Reading a nanobody interface on an FeS cluster biogenesis protein

The surface covered on this bacterial FeS cluster biogenesis domain-containing protein combines a short helix, neighbouring strands and several loops, mixing hydrophobic and charged side chains. All structures and binding effects here are computed, with no experimental measurements behind them.

Target: MFGLTTDEVKVTAAAREHLKRVVGGHAGLRLMILKGKGCGGNEYDLRGVTNDTIDPTDDRLEVEEGLTIFIPKTDVLMLFGTTIDYVEDSVGNRRIEIINPNEKGKCGCGLSVSF

Starting nanobody: QVQLVESGGGSVQAGGSLRLSCAASGYTYRVVPMAWFRQAPGKGDERVAVINIGNGNTNYADSVKGRFTISQDNAKNTVYLQMNSLKPEDTALYYCASASTDPDGDYELNWGQGTQVTVSS

Predicted structure:
């Protein structure tokens, strides 16, 4: 099991506050890159995991008490330097934003990315 | 085909130094993060150091901070791991990894075969 540090994947204060609520009763959240999605070919996914569903080969980022982020071994290098933020869009809706320096760009739909 | 070739491993006394190299070739599109990992007998893999080739940002495992330095030579497509103040606990197979992209926007992980480092007390 690889240990991550908050220097490898950053989680802003706003995101920490929000994600602790999203975790709820789960063991943590799993950040993945889903392939075969949208015009960019890839999408980020962040979902809850329980002790029964944790993949023991995932990297683990212990952001703070009550918030652990799991990252698949296959995605960890592509996510290096990523910041997870919680932002307000142009119509006032709030969402998690994945700011990843390794992206080439985002598709026009805004949901998919290319590398 | 992306290929990663490690070199520079060997045996050294505790307190000594070694410099590992990971030469990369065959990239089809653009340069992405590279990392050094190690596998000690009976233990899982540990990510030792990471460098983002594009912006130069680095990170290290706590076990090696202050002793190991990852660096790059853009002209040679090579990443180095300078290992100082070596300890017997650093004995492991050291291998490099890279994420590479293609023009379709996909990515793949690439792994080297590894180079053995043995630190005797």
């Amino acid at each position: 099991m690889f240990g991550l540090t908050t220097d490898e994947v950053k989680v802003t204060a706003a995101a920490r506050e929000h994600l602790k609520r999203v975790v709820g009763g789960h063991a943590g959240l799993r950040l993945m890159i889903l392939k075969g999605k949208g015009c960019g070919g890839n999408e980020y996914d962040l979902r809850g995991v329980t002790n029964d569903t944790i993949d023991p080969t995932d990297d683990r980022l212990e952001v703070e008490e009550g918030l652990t982020i799991f990252i698949p071994k296959t995605d960890v290098l592509m996510l290096f330097g990523t910041t997870i933020d919680y932002v307000e869009d142009s119509v006032g809706n709030r969402r998690i934003e994945i700011i990843n320096p390794n992206e080439k760009g985002k598709c026009g739909c805004g949901l998919s990315v290319s590398f | 085909q992306v290929q990663l070739v490690e070199s520079g491993g060997g045996s050294v006394q505790a307190g000594g130094s070694l410099r590992l190299s990971c030469a990369a070739s065959g990239y089809t599109y653009r340069v992405v993060p590279m990392a050094w990992f190690r596998q000690a007998p009976g233990k899982g893999d540990e990510r030792v150091a990471v460098i983002n080739i594009g912006n130069g940002n680095t990170n290290y495992a706590d076990s090696v901070k202050g002793r190991f330095t990852i660096s790059q030579d853009n002209a040679k497509n090579t990443v180095y791991l300078q290992m100082n103040s070596l300890k017997p606990e650093d004995t492991a197979l050291y291998y490099c990894a890279s994420a590479s992209t293609d023009p379709d926007g996909d990515y793949e992980l690439n792994w080297g075969q590894g180079t053995q480092v043995t630190v005797s007390s």

Each mutant is compared with the reference, the best design so far. Swapped residues belong to the nanobody, numbered sequentially, and the partners they touch belong to the target.

Mutant 1. What follows from tyrosine 29 to leucine, arginine 30 to serine and asparagine 52 to glutamine? Tyr29 rests on Lys104, Arg30 hydrogen-bonds to Asn102's backbone, and Asn52 touches Phe80 and bonds to Asn102. Prediction: binding is essentially unchanged, so the reference stays. Gln52 keeps both partners, while the contacts lost at 29 and 30 seem dispensable here.

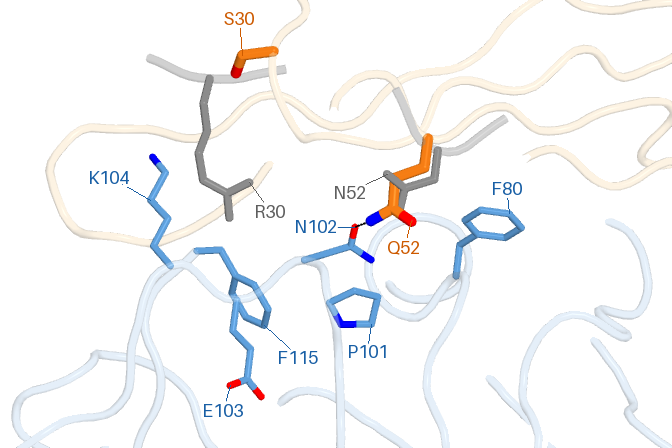
Asparagine 52 to glutamine and arginine 30 to serine near Phe80, Asn102 and Lys104, with old side chains gray, new ones orange and target residues blue. Each close-up shows one of several predicted models, with close polar atoms joined by dashes; the description keeps to bonds found in a majority of the models.

Mutant 2. What about arginine 30 to leucine, asparagine 52 to aspartate and asparagine 55 to tyrosine? The first two bond to Asn102; Asn55 grazes Pro101. Prediction: binding is far weaker. No reliable pose emerges, leaving the cause open.

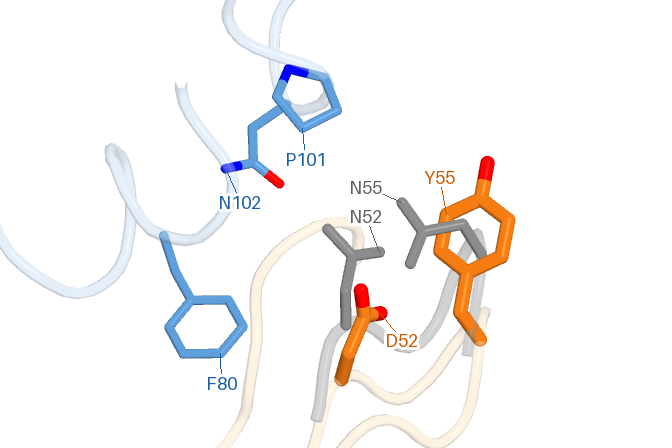
Asparagine 52 to aspartate and asparagine 55 to tyrosine, with Phe80, Pro101 and Asn102.

Mutant 3. And arginine 30 to lysine, asparagine 52 to lysine and aspartate 106 to glycine? Besides the Asn102 bonds, this involves Asp106's faint contact with Asn42 and Phe115. Prediction: binding is reduced. The pose is uncertain; a charge beside Phe80 may be unwelcome.

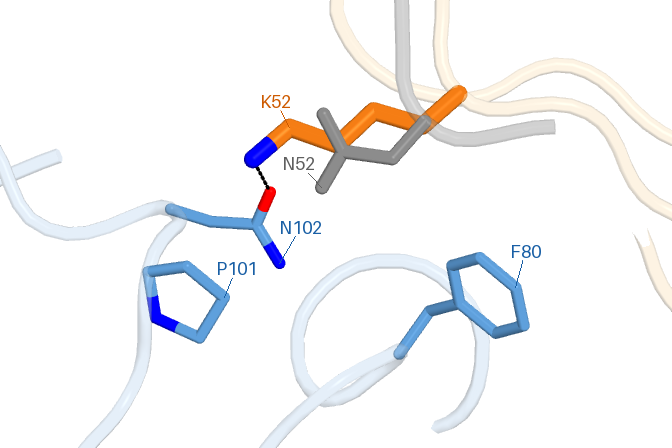
Asparagine 52 to lysine, with Phe80 and Asn102.

Mutant 4. How do proline 33 to valine, asparagine 57 to arginine and tyrosine 107 to arginine fare? Pro33 sits on Leu77 and Asn57 brushes Phe80. Tyr107 lies against Ile33, Lys35, Met78 and Phe115, bonding to Asp75. Prediction: binding is stronger, and all three carry forward. Val33 touches Leu77 and Asn102, while Arg57 skims Pro101. Arg107 forms a salt bridge with Asp75 and bonds to Asn42 and Ile33's backbone. The charge pairing plausibly helps, though no swap is isolated.

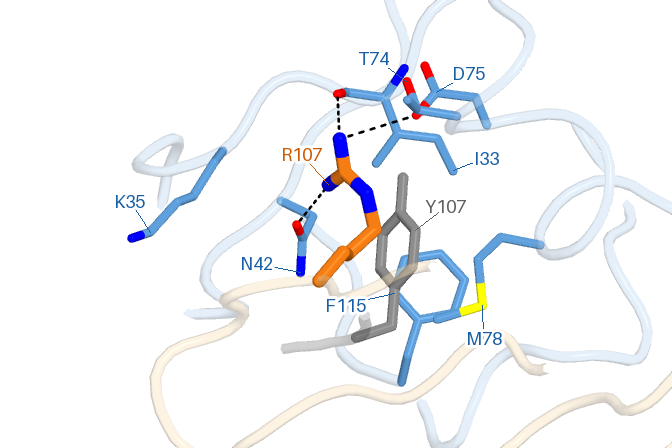
Tyrosine 107 to arginine, with Ile33, Asn42, Asp75 and Met78.

Mutant 5. What comes of arginine 30 to phenylalanine, aspartate 104 to glutamate and aspartate 106 to tyrosine? Arg30 now lies against like-charged Lys104 and bonds to Phe115's backbone. Asp104 grazes Lys35, with which Asp106 forms a salt bridge. Prediction: binding weakens. Glu104 gains a backbone bond to Lys35, but neither aromatic finds a steady partner, so the lost polar links may matter.

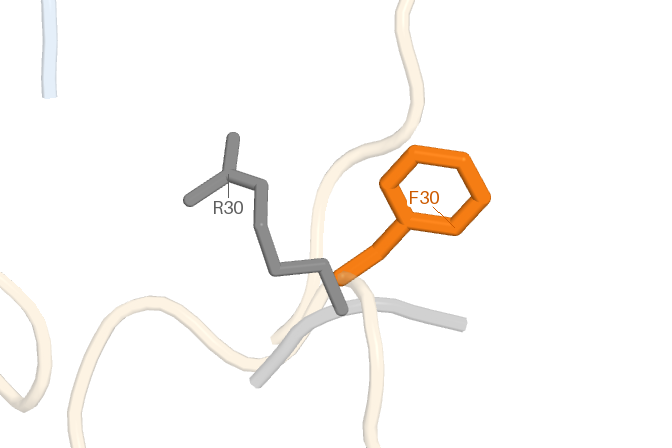
Arginine 30 to phenylalanine, with the old binder overlaid on the new pose and no target residue close enough to draw.

Mutant 6. What happens with valine 32 to glycine, arginine 57 to glycine and threonine 101 to isoleucine? Val32 contacts Met78 and Asn102, Arg57 skims Pro101, and Thr101 meets Phe115. Prediction: binding is greatly reduced, with no dependable pose. Glycines may remove packing and loosen the loops.

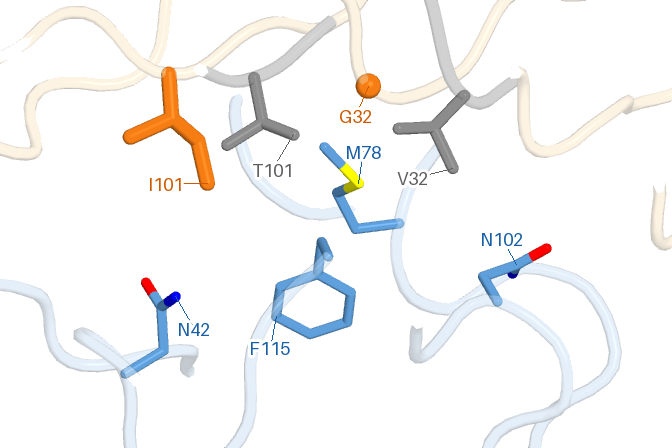
Threonine 101 to isoleucine and valine 32 to glycine, with Met78, Asn102 and Phe115.

Mutant 7. Where do arginine 30 to isoleucine, valine 32 to leucine and arginine 107 to tyrosine lead? Their main partners are Phe115, Met78 and Asp75, respectively. Prediction: binding is about the same, and the reference holds. Ile30 loses contact, Leu32 keeps Met78, and Tyr107 packs broadly while bonding to Asp75. That packing may substitute for the salt bridge.

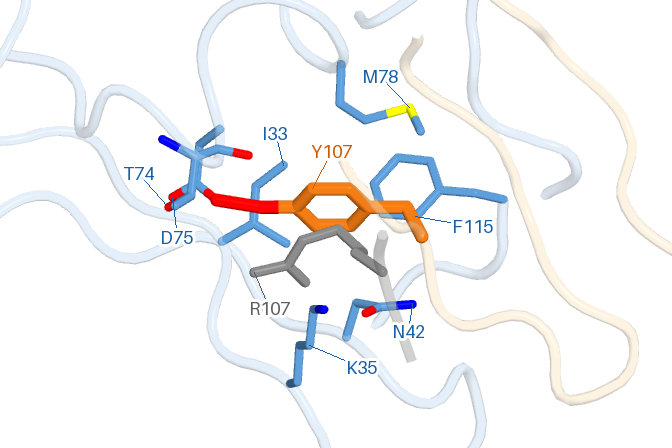
Arginine 107 to tyrosine, with Ile33, Lys35, Asp75 and Met78.

Mutant 8. What of valine 33 to alanine, serine 100 to arginine and aspartate 106 to glutamate? Val33 touches Leu77 and Asn102, Ser100 grazes Met78, and Asp106 pairs with Lys35. Prediction: binding is weaker. Ala33 keeps only Leu77, Arg100 adds little, and Glu106 touches Lys35 without the salt bridge, suggesting that length matters alongside charge.

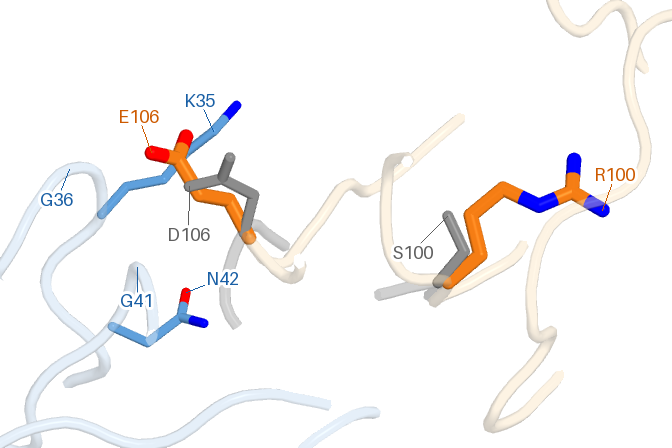
Aspartate 106 to glutamate and serine 100 to arginine near Lys35 and Asn42, with the old binder overlaid on the new pose.

Mutant 9. What does asparagine 52 to aspartate do alone? Asn52 hydrogen-bonds to Asn102. Prediction: binding falls sharply, and the pose becomes unreliable. The two residues are similar in shape, so the likely trouble is a partly buried charge.

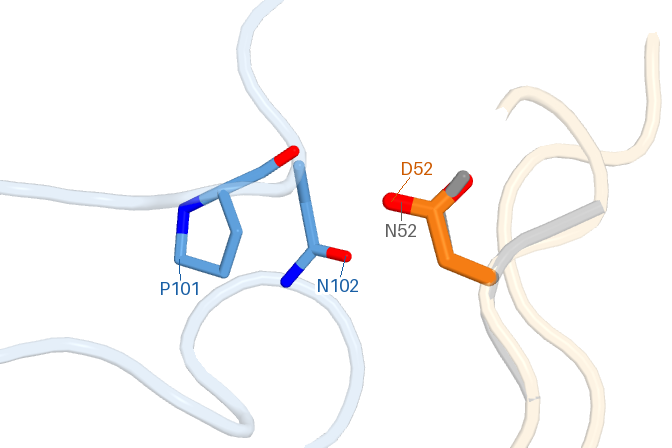
Asparagine 52 to aspartate, overlaid on the earlier pose beside Pro101 and Asn102.

Mutant 10. How about valine 32 to asparagine, aspartate 106 to phenylalanine and leucine 109 to aspartate? Val32 meets Met78, Asp106 pairs with Lys35, and Leu109 covers Thr74 and Leu77. Prediction: binding is much weaker, without a trustworthy pose. Polar groups facing the helix's hydrophobic residues could be costly, as could losing the charge pair.

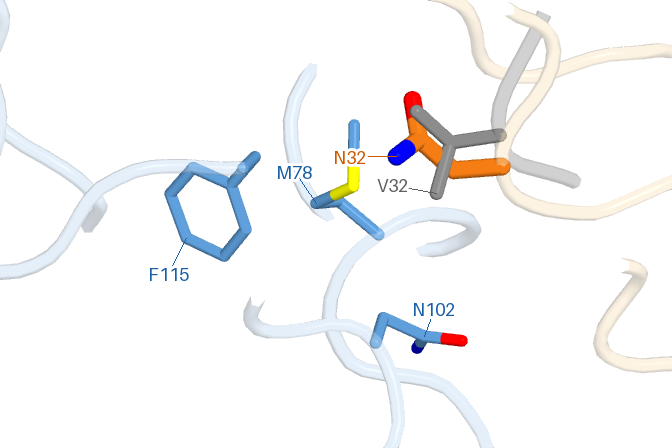
Valine 32 to asparagine, with Met78, Asn102 and Phe115.

Mutant 11. What results from arginine 30 to serine, valine 50 to methionine and glycine 105 to methionine? Arg30 reaches Lys104 and Phe115, Val50 rests on Phe80, and Gly105 skims Lys35 and Asn42. Prediction: binding is reduced. Ser30 loses contact and neither methionine finds a new partner, so their bulk apparently buys nothing.

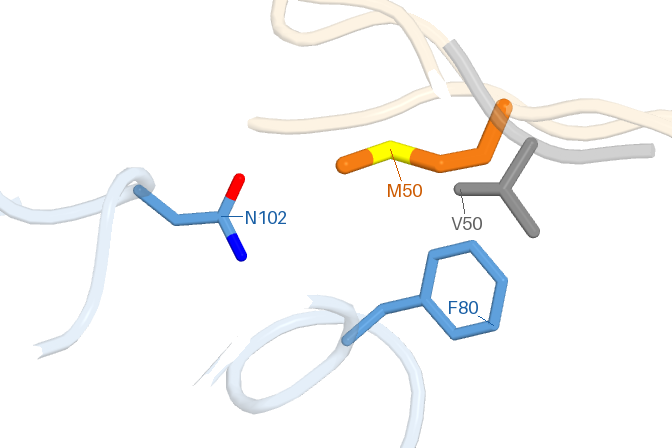
Valine 50 to methionine, with Phe80 and Asn102.

Mutant 12. And arginine 30 to aspartate, alanine 35 to leucine and asparagine 55 to lysine? Arg30 neighbours Lys104, Ala35 touches Leu77, and Asn55 grazes Pro101. Prediction: binding drops steeply. No convincing pose remains; crowding against Leu77 is one possibility.

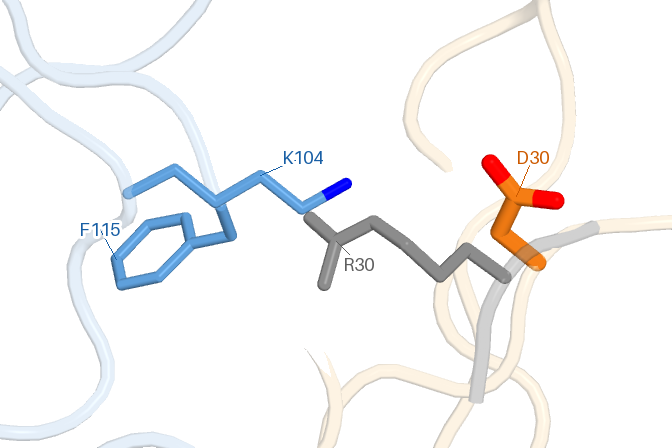
Arginine 30 to aspartate, with Lys104 and Phe115.

Mutant 13. What do arginine 30 to isoleucine, asparagine 52 to aspartate and aspartate 106 to glutamine bring? The old residues engage Phe115, Asn102 and Lys35, respectively. Prediction: binding is far weaker and the pose unresolved. Given mutant 9, Asp52 could suffice to explain this.

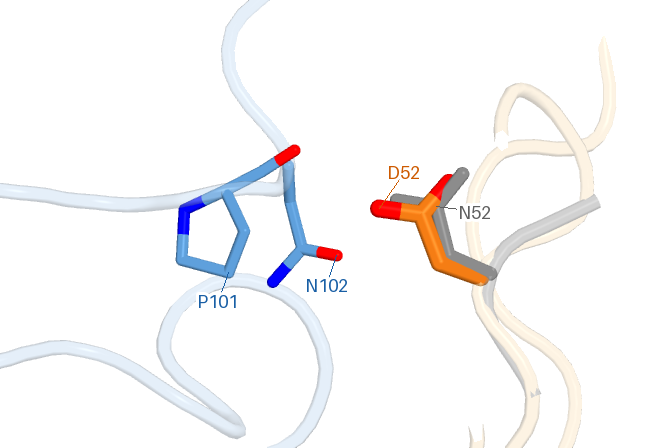
Asparagine 52 to aspartate, laid onto the earlier pose near Pro101 and Asn102.

Mutant 14. What is the effect of glycine 54 to arginine? Gly54 has no steady partner. Prediction: binding is improved, making this the reference. Arg54 lies against Lys104 and bonds to the backbones of Asn102 and Glu103. Its long, hydrogen-donating side chain probably helps by reaching free carbonyls.

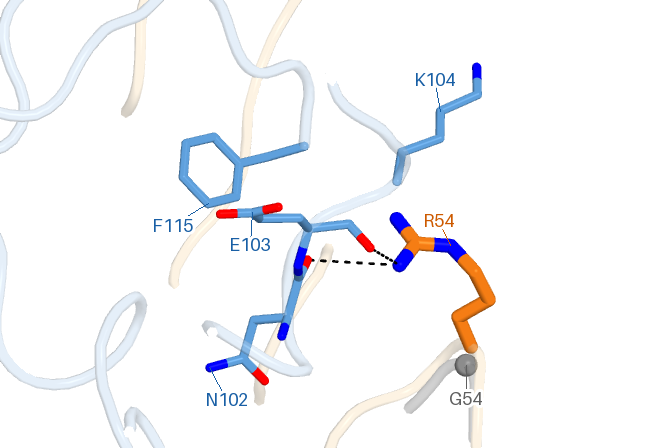
Glycine 54 to arginine, with Asn102, Glu103 and Lys104.

Mutant 15. How does arginine 30 to lysine compare? Arg30 bonds to Phe115's backbone near Lys104. Prediction: binding is weaker. Lys30 holds no steady contact, so it may keep the repulsion without the compensating bond. Uncharged replacements were tolerated in mutants 1 and 7, alongside other swaps.

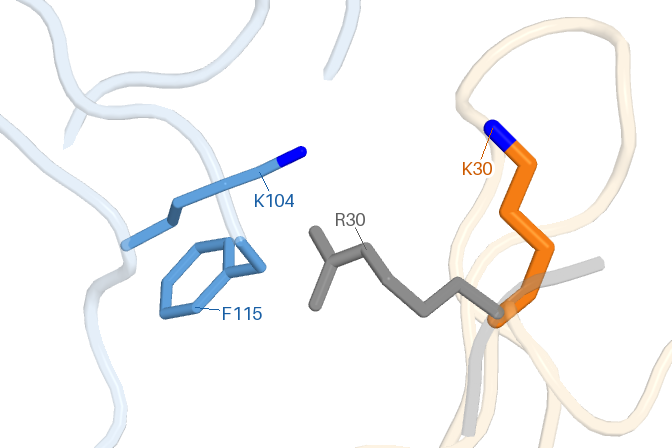
Arginine 30 to lysine, with Lys104 and Phe115.

Mutant 16. What about valine 32 to leucine, asparagine 52 to alanine and arginine 107 to lysine? Val32 contacts Met78 and Phe115, Asn52 meets Phe80 and Asn102, and Arg107 pairs with Asp75. Prediction: binding strengthens, and all three enter the reference. Leu32 keeps both partners, Ala52 keeps only Phe80, and Lys107 retains the salt bridge. Elsewhere, binder Arg57 bonds to Asp7's backbone and binder Asn59 to Glu8. The fit may settle better, but credit cannot be divided.

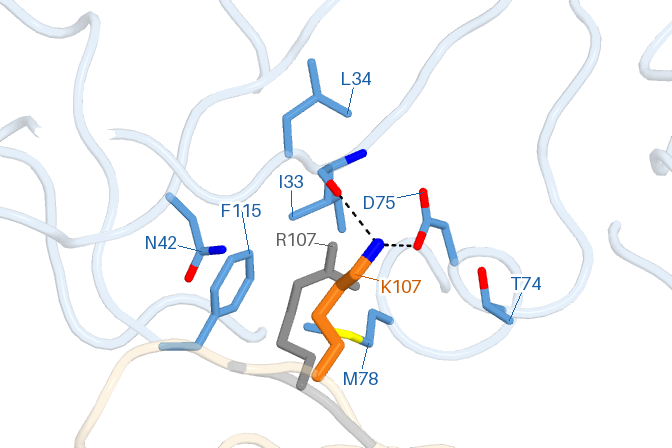
Arginine 107 to lysine, with Ile33, Asp75 and Met78.

Mutant 17. What follows valine 33 to asparagine, alanine 52 to lysine and arginine 57 to lysine? Val33 touches Leu77, the other two touch Phe80, and Arg57 also bonds to Asp7. Prediction: binding is greatly reduced, with no reliable pose. Polar and charged groups probably suit this hydrophobic patch poorly.

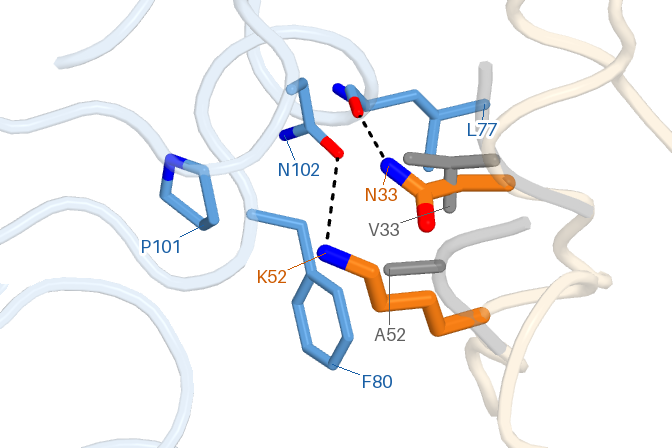
Valine 33 to asparagine and alanine 52 to lysine, with Leu77, Phe80 and Asn102.

Mutant 18. What does valine 33 to asparagine do by itself? Val33 rests on Leu77. Prediction: binding is much weaker. Asn33 touches Phe80 and bonds to Asn102 and Leu77's backbone, gains that do not explain the result. Burying an amide may cost more than those bonds repay.

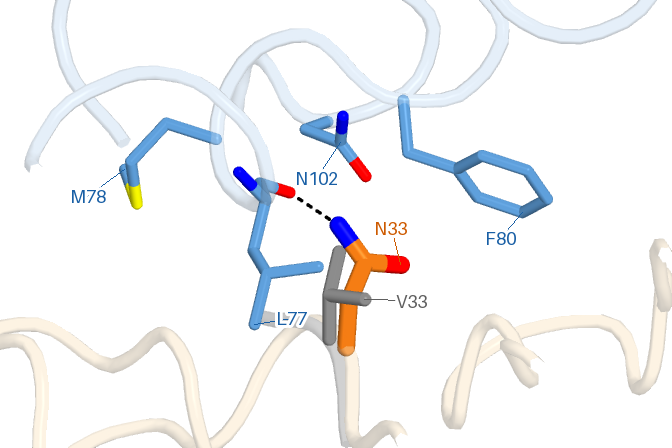
Valine 33 to asparagine, with Leu77, Phe80 and Asn102.

The best design is mutant 16, which also carries Val33 and Arg57 from mutant 4 and Arg54 from mutant 14. Its predicted binding is far stronger than the starting nanobody's.

Final nanobody: QVQLVESGGGSVQAGGSLRLSCAASGYTYRVLVMAWFRQAPGKGDERVAVIAIRNGRTNYADSVKGRFTISQDNAKNTVYLQMNSLKPEDTALYYCASASTDPDGDKELNWGQGTQVTVSS

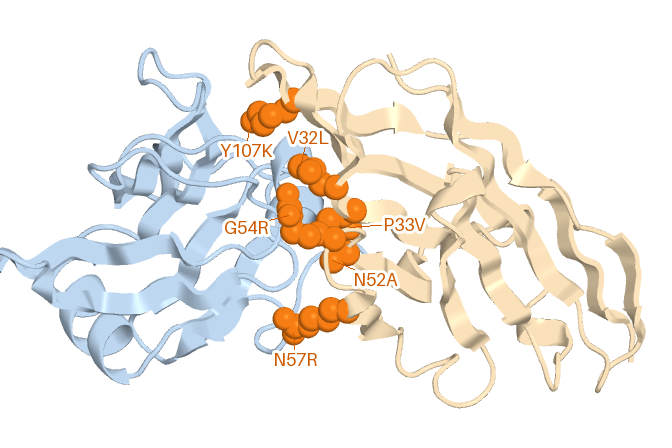
The final complex, with the target pale blue, the binder pale orange and changed side chains as orange spheres.

For this target, the predictions favor modestly sized hydrophobic side chains at binder positions 32, 33, 35, 50 and 52, covering the target's Leu77, Met78 and Phe80, with framework aromatics at 37 and 111 against its Phe2. Around that core, they favor aspartate at 106 for Lys35, a long hydrogen-bond donor such as lysine at 107 for Asp75, and arginines at 30, 54 and 57 reaching the target's backbone. They argue most clearly against aspartate at 52, asparagine at 33 and lysine at 30. Lysine at 52 and removal of Asp106 also look unfavorable, though these appear only alongside other swaps.